# Reshaping a minibinder against an Alphaproteobacteria nuclease

A methionine sits on a loop of this Alphaproteobacteria nuclease, between a helix rich in small residues and a patch of strands. An 87-residue minibinder was designed to lie across that site. All structures and binding effects described here came from computation, and none was measured in a laboratory.

Target sequence: MMAATILCLVASVPDGTTILCSDKTSIRIAGLETGALVPKKARGVLAGLTMGKKVSCLPAGNEGPFIVAKCTLPDQRDLACTLIKAKAGVRSDVSWKRYGLKDC

Starting binder: HKKKIEKELDRLLDEFEKAWQKFEKEFNKLLEIYEEIEEFEKKYGGKGGGKYDKLKARLRRQLKKVAPFKQEFMEVYGKLIKKLEEA

Predicted complex (target, then binder):
Amino acid sequence: MMAATILCLVASVPDGTTILCSDKTSIRIAGLETGALVPKKARGVLAGLTMGKKVSCLPAGNEGPFIVAKCTLPDQRDLACTLIKAKAGVRSDVSWKRYGLKDC
Amino acid sequence: HKKKIEKELDRLLDEFEKAWQKFEKEFNKLLEIYEEIEEFEKKYGGKGGGKYDKLKARLRRQLKKVAPFKQEFMEVYGKLIKKLEEA
């Protein structure tokens, strides 16, 4: 069954791999390392890319309280890839394989 | 050279965090007003009235208040991204 795309108006960015939508939906960006492996700058870059904007997220699964999703920016760039290219996100090989993500 | 870039990046991240916190605060106040308008429209079918007019006026004022915070947020973000490209 294909999940419906979530249009997330980003109200806050609690960490470098998570966006909180205005409707309180909590989304973890598929393909990225979490926790201590996330660079300090990741939260800042994620906030700059997404805060106050509508981000299109296709749910891929769940990890704890988070919907794990493949998200795209309003300009159609893949969010995880954009973060990795900016050296703000760290690719998780486990997450990448689990959710079938294509190479950046 | 690498240590200097990282030091400047840390300074920019701090400046960005402050601009971001201010923008987020005012943006979330804006979201609260939208929620109130939405609830009012759902409950009363979008009819006018004193309270509805006051909510719309509040929205206009908050939009004006948010604009300079959004501008500063985006400006500092631009500096941050430029510095990150140097790293």

In the starting model, the binder's first helix ran from the target's charged K40 and R43, past the loop methionine M51, to strand residues L9 and A11. Its second helix laid F73, Y77, I81 and L84 along the target's helix. Each candidate was made from the best design so far, called the parent sequence.

## Candidate 1: D10E

Relative to the parent sequence, D10E gave a roughly equivalent predicted binder. The binder's D10, on the first helix, had formed a salt bridge with target K40, while the longer glutamate found no steady partner. That bridge apparently mattered little here, and the mutation was not kept.

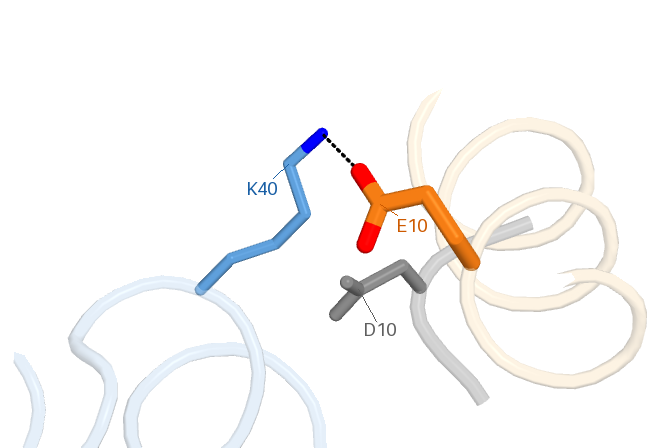
D10E beside target K40, with the old side chain in gray, the new one in orange and the target in blue. Here and below, any dashes link polar atoms that lie close in one sampled model; the text goes by what most predictions agree on, which may be fewer bonds.

## Candidate 2: E17S, F23H and L31M

With E17S, F23H and L31M, predicted affinity fell far below that of the parent sequence. On the binder's first helix, E17 had paired with target R43, F23 had rested on M51, and L31 had met A11 and S22. The candidate could not be placed reliably and was dropped. Losing a charge and some nonpolar surface may both have contributed.

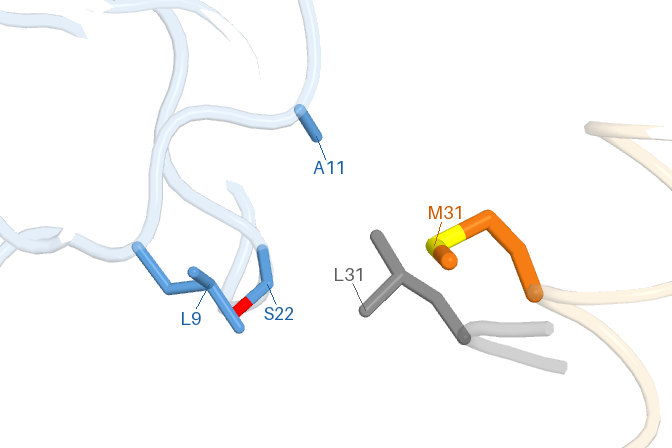
L31M overlaid on the earlier pose, near target L9, A11 and S22.

## Candidate 3: L13R, F16T and Y77A

The L13R, F16T and Y77A candidate greatly underperformed the parent sequence in modelled binding and was discarded. The original side chains had lined the target's helix: binder L13 against K41, F16 over G44 and A47, and Y77 over V45 and G48. No dependable pose emerged. Glycines leave flat patches that smaller side chains may struggle to cover, and arginine risked repelling target K41.

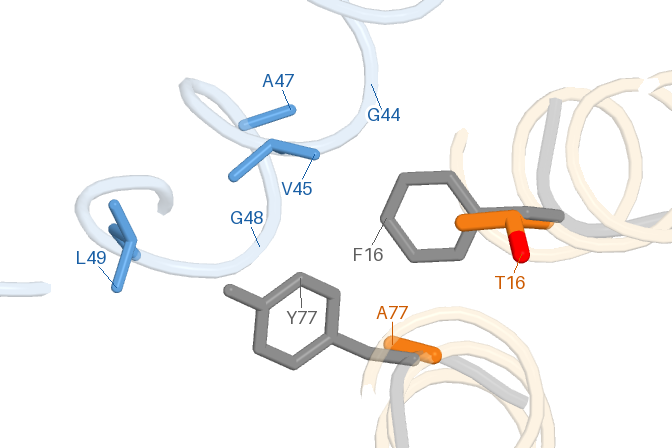
Y77A and F16T overlaid on the earlier pose, with target G44, V45, A47, G48 and L49.

## Candidate 4: F23E, E24K and Y77F

Together, F23E, E24K and Y77F made a much poorer predicted binder, so the parent sequence stayed. Binder F23 and E24 had both touched target M51, with E24 also reaching S12, while Y77 had covered target V45 and G48. The new pose was uncertain. A carboxylate is an unpromising neighbor for methionine, but this candidate could not separate the mutations' effects.

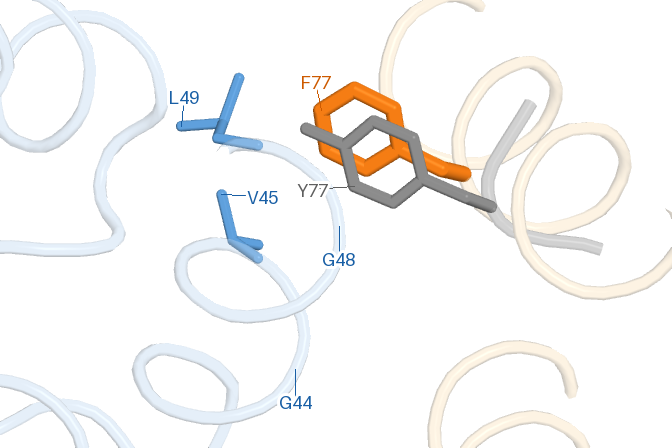
Y77F with target G44, V45, G48 and L49.

## Candidate 5: F73L, Y77F and I81L

Computed affinity dropped sharply with F73L, Y77F and I81L, and the set was rejected. On the second helix of the parent sequence, F73 had lain against target G48 and M51, Y77 against V45 and G48, and I81 against V45. The replacements were all hydrophobic, yet gave no convincing placement, suggesting that shape mattered as well as greasiness.

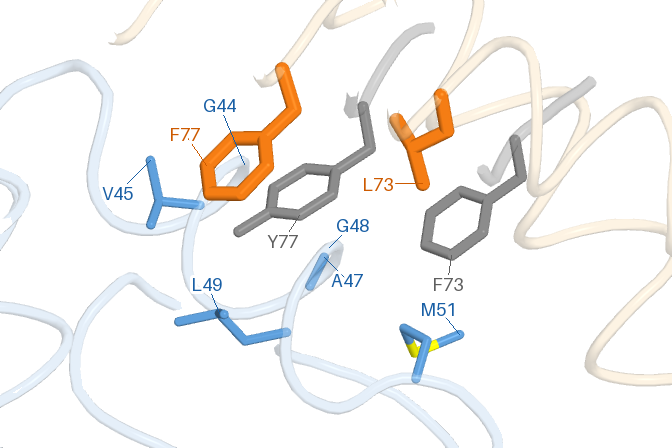
Y77F and F73L near target V45, A47, G48, L49 and M51.

## Candidate 6: E24Q, F27M and A87I

Predicted binding with E24Q, F27M and A87I lagged far behind the parent sequence, which was retained. Binder E24 had contacted target S12 and M51, and F27 had nestled among target L9, M51 and G52. The binder's terminal A87 had only grazed target K87. Trading a rigid ring for flexible methionine was a plausible cost, though there was no trustworthy pose to inspect.

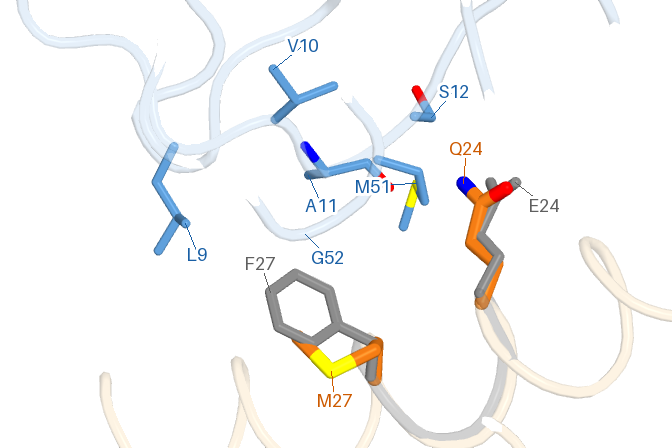
F27M and E24Q overlaid on the earlier pose, near target L9, S12, M51 and G52.

## Candidate 7: F27Q

On its own, F27Q made a far poorer predicted binder than the parent sequence and was set aside. With a polar amide replacing the ring that had met target L9, M51 and G52, the binder had no well-defined position. This junction of strands and loop seemed to need a large nonpolar partner.

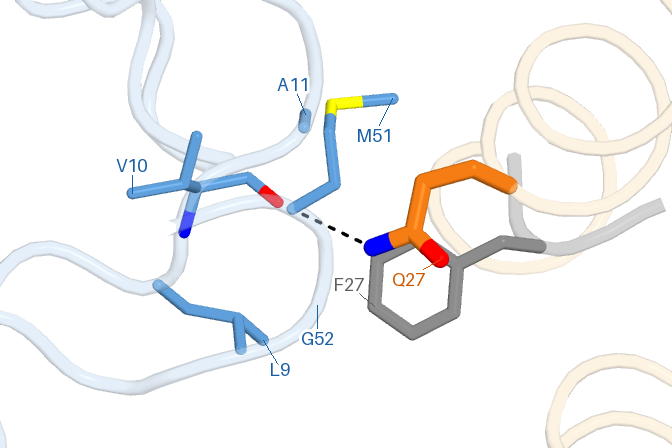
F27Q with target L9, V10, A11, M51 and G52.

## Candidate 8: Y77F

With Y77F alone, predicted affinity improved over the parent sequence. The binder's ring kept its contacts with target V45 and G48 and added L49. Removing the hydroxyl probably let it settle more comfortably on this nonpolar surface. Y77F was carried forward, and the result suggested that its companion mutations had been the trouble in candidates 4 and 5.

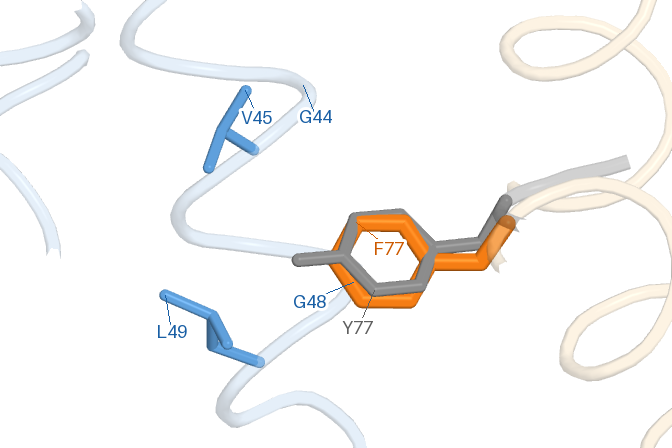
Y77F facing target G44, V45, G48 and L49.

## Candidate 9: F77A

The F77A candidate fell far short of the new parent sequence in computed binding and was not kept. Binder F77 had spanned target V45, G48 and L49, whereas alanine yielded no reliable arrangement. A methyl group was presumably too small to fill the space over the glycine.

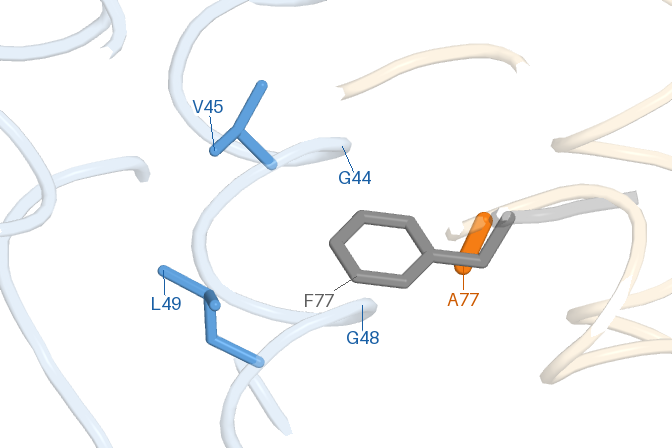
F77A beside target G44, V45, G48 and L49.

## Candidate 10: L9I, D10E and W20E

Relative to the parent sequence, L9I, D10E and W20E made a better predicted binder. Binder W20 had leaned on target R43 and A47, while E20 formed a salt bridge with R43 and touched M51. Binder D10 had no steady partner in this parent, but E10 paired with target K40. Binder position 9 made no lasting contact in either form.

Elsewhere, binder L13 and D14 gained contacts with target K40, the latter a salt bridge. Binder I81 regained target V45, and F27 lost M51. Matching acids to the basic end of the target's helix may explain the gain, though no mutation could be credited alone. The whole set was carried forward.

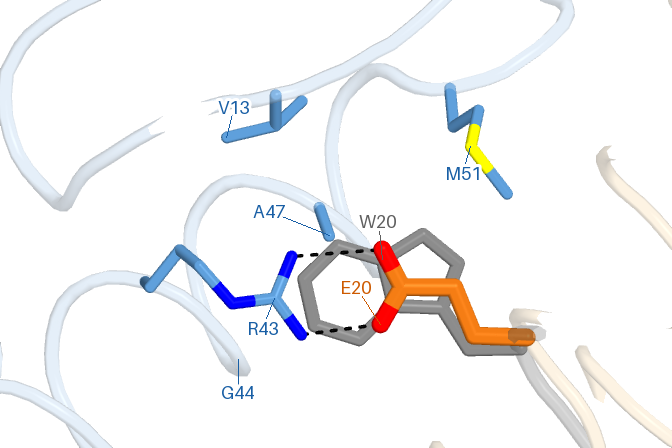
W20E with target V13, R43, G44, A47 and M51.

## Candidate 11: F16L, N28H and L63D

Modelled affinity rose with F16L, N28H and L63D, and this candidate became the parent sequence. Binder F16 had covered target G44, A47 and G48. The smaller leucine touched only G44, while binder F73 picked up A47. H28 preserved the asparagine's hydrogen bond to the backbone of target A11, and position 63, on the binder's second helix, had no steady contact before or after.

Binder E20, I81 and L84 lost their respective contacts with target M51, V45 and K41. The contacts did not readily explain the improvement.

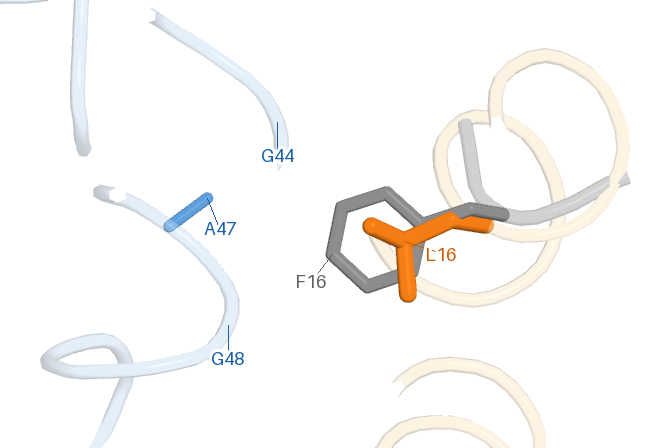
F16L over target G44, A47 and G48.

## Candidate 12: E20R, E24D and F77E

The E20R, E24D and F77E candidate badly underperformed the parent sequence in predicted binding and was abandoned. Binder E20 had paired with target R43, E24 had touched M51, and F77 had covered V45, G48 and L49. No credible pose remained. Likely liabilities included an arginine facing another arginine and a charge placed on a nonpolar patch.

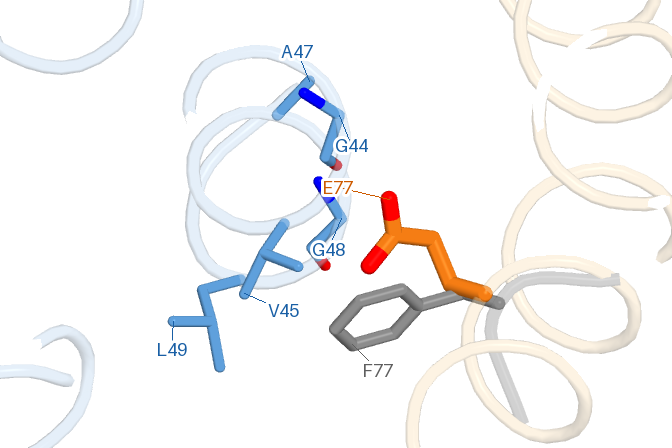
F77E overlaid on the earlier pose, with target G44, V45, A47, G48 and L49.

## Candidate 13: D14E, F27H and L84F

D14E, F27H and L84F produced a much weaker predicted binder, leaving the parent sequence in place. Binder D14's salt bridge with target K40 faded to a glancing contact. H27 kept target G52 and hydrogen-bonded to the backbone of V10, but lost phenylalanine's contact with target L9.

Binder F84 rested against target K41 and V45, which leucine had only brushed, and binder H28 and L31 added packing with target A11 and L9, respectively. These gains apparently could not offset a lost bridge and a more polar ring at position 27.

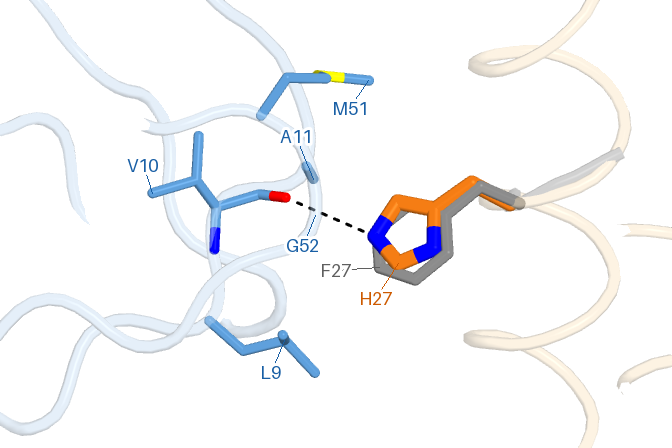
F27H among target L9, V10, A11, M51 and G52.

## Candidate 14: L31I, E38K and M74Q

Predicted affinity was roughly retained with L31I, E38K and M74Q, and the parent sequence stood. Binder I31 kept target S22 but lost A11, and position 38 had no steady partner with either charge. On the second helix, M74's packing against target K53 gave way to a hydrogen bond from Q74 to the backbone of target G48. Binder K70 also bonded to the backbone of target G52. New polar contacts may have balanced the lost packing.

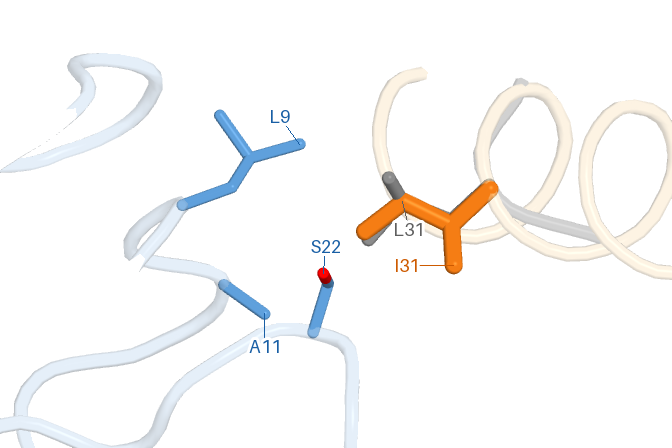
L31I near target L9, A11 and S22.

## Candidate 15: F23V, E24Y and F27L

In computed binding, the F23V, E24Y and F27L candidate trailed the parent sequence by a wide margin and was dropped. Binder V23 kept target M51 but lost G52, while Y24 added target S12 to M51. L27 held target G52 but exchanged L9 for A11, and binder H28 lost its hydrogen bond to that alanine's backbone. Shrinking both phenylalanines while enlarging a neighbor may have disturbed the fit against the strands.

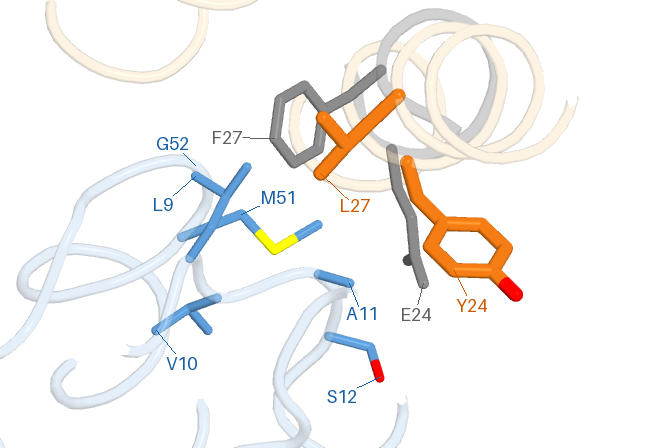
F27L and E24Y with target L9, A11, S12, M51 and G52.

## Candidate 16: F77L

Compared with the parent sequence, F77L made a poorer predicted binder and was not adopted. Leucine still reached target V45, G48 and L49, and binder E20, K70 and L84 even gained contacts with target M51, G52 and K41, respectively. The contacts alone did not account for the decline. Perhaps a flat ring covered the glycine more closely than a branched chain could.

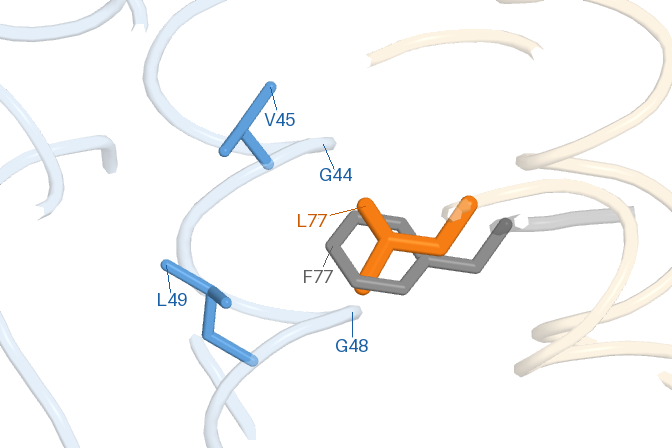
F77L against target G44, V45, G48 and L49.

## The resulting design

Candidate 11 was the best overall, carrying L9I, D10E, F16L, W20E, N28H, L63D and Y77F. It was predicted to bind far better than the starting design, with a confidently modelled interface.

Final binder: HKKKIEKEIERLLDELEKAEQKFEKEFHKLLEIYEEIEEFEKKYGGKGGGKYDKLKARLRRQDKKVAPFKQEFMEVFGKLIKKLEEA

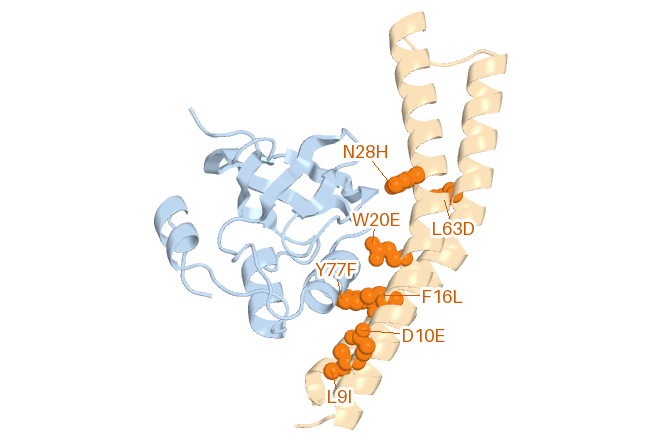
The final complex, with the target in pale blue, the binder in pale orange and side chains that differ from the start as orange spheres.

## What this target wants from a binder

The predictions most clearly favored phenylalanine at binder positions 27 and 77. F27 met target L9 and G52, and every candidate replacing it fared far worse, though only glutamine was tested alone. F77 covered target V45, G48 and L49, where it beat tyrosine, leucine and alanine. Binder F23 and F73 completed the aromatic surface around target M51, with support only from combined mutations.

At the basic end of the site, the favored design offered acids: binder E10 and D14 for target K40, and E20 for R43. Binder L13 and L16 supplied nonpolar packing along the same helix. At the other end, asparagine or histidine at binder position 28 could hydrogen-bond to the backbone of target A11, with L31 packing alongside.

The predictions argued against small or polar replacements for the central rings and, less directly, against a positive charge facing target R43. They also gave little reason to chase extra contacts at the edge at the expense of that aromatic core.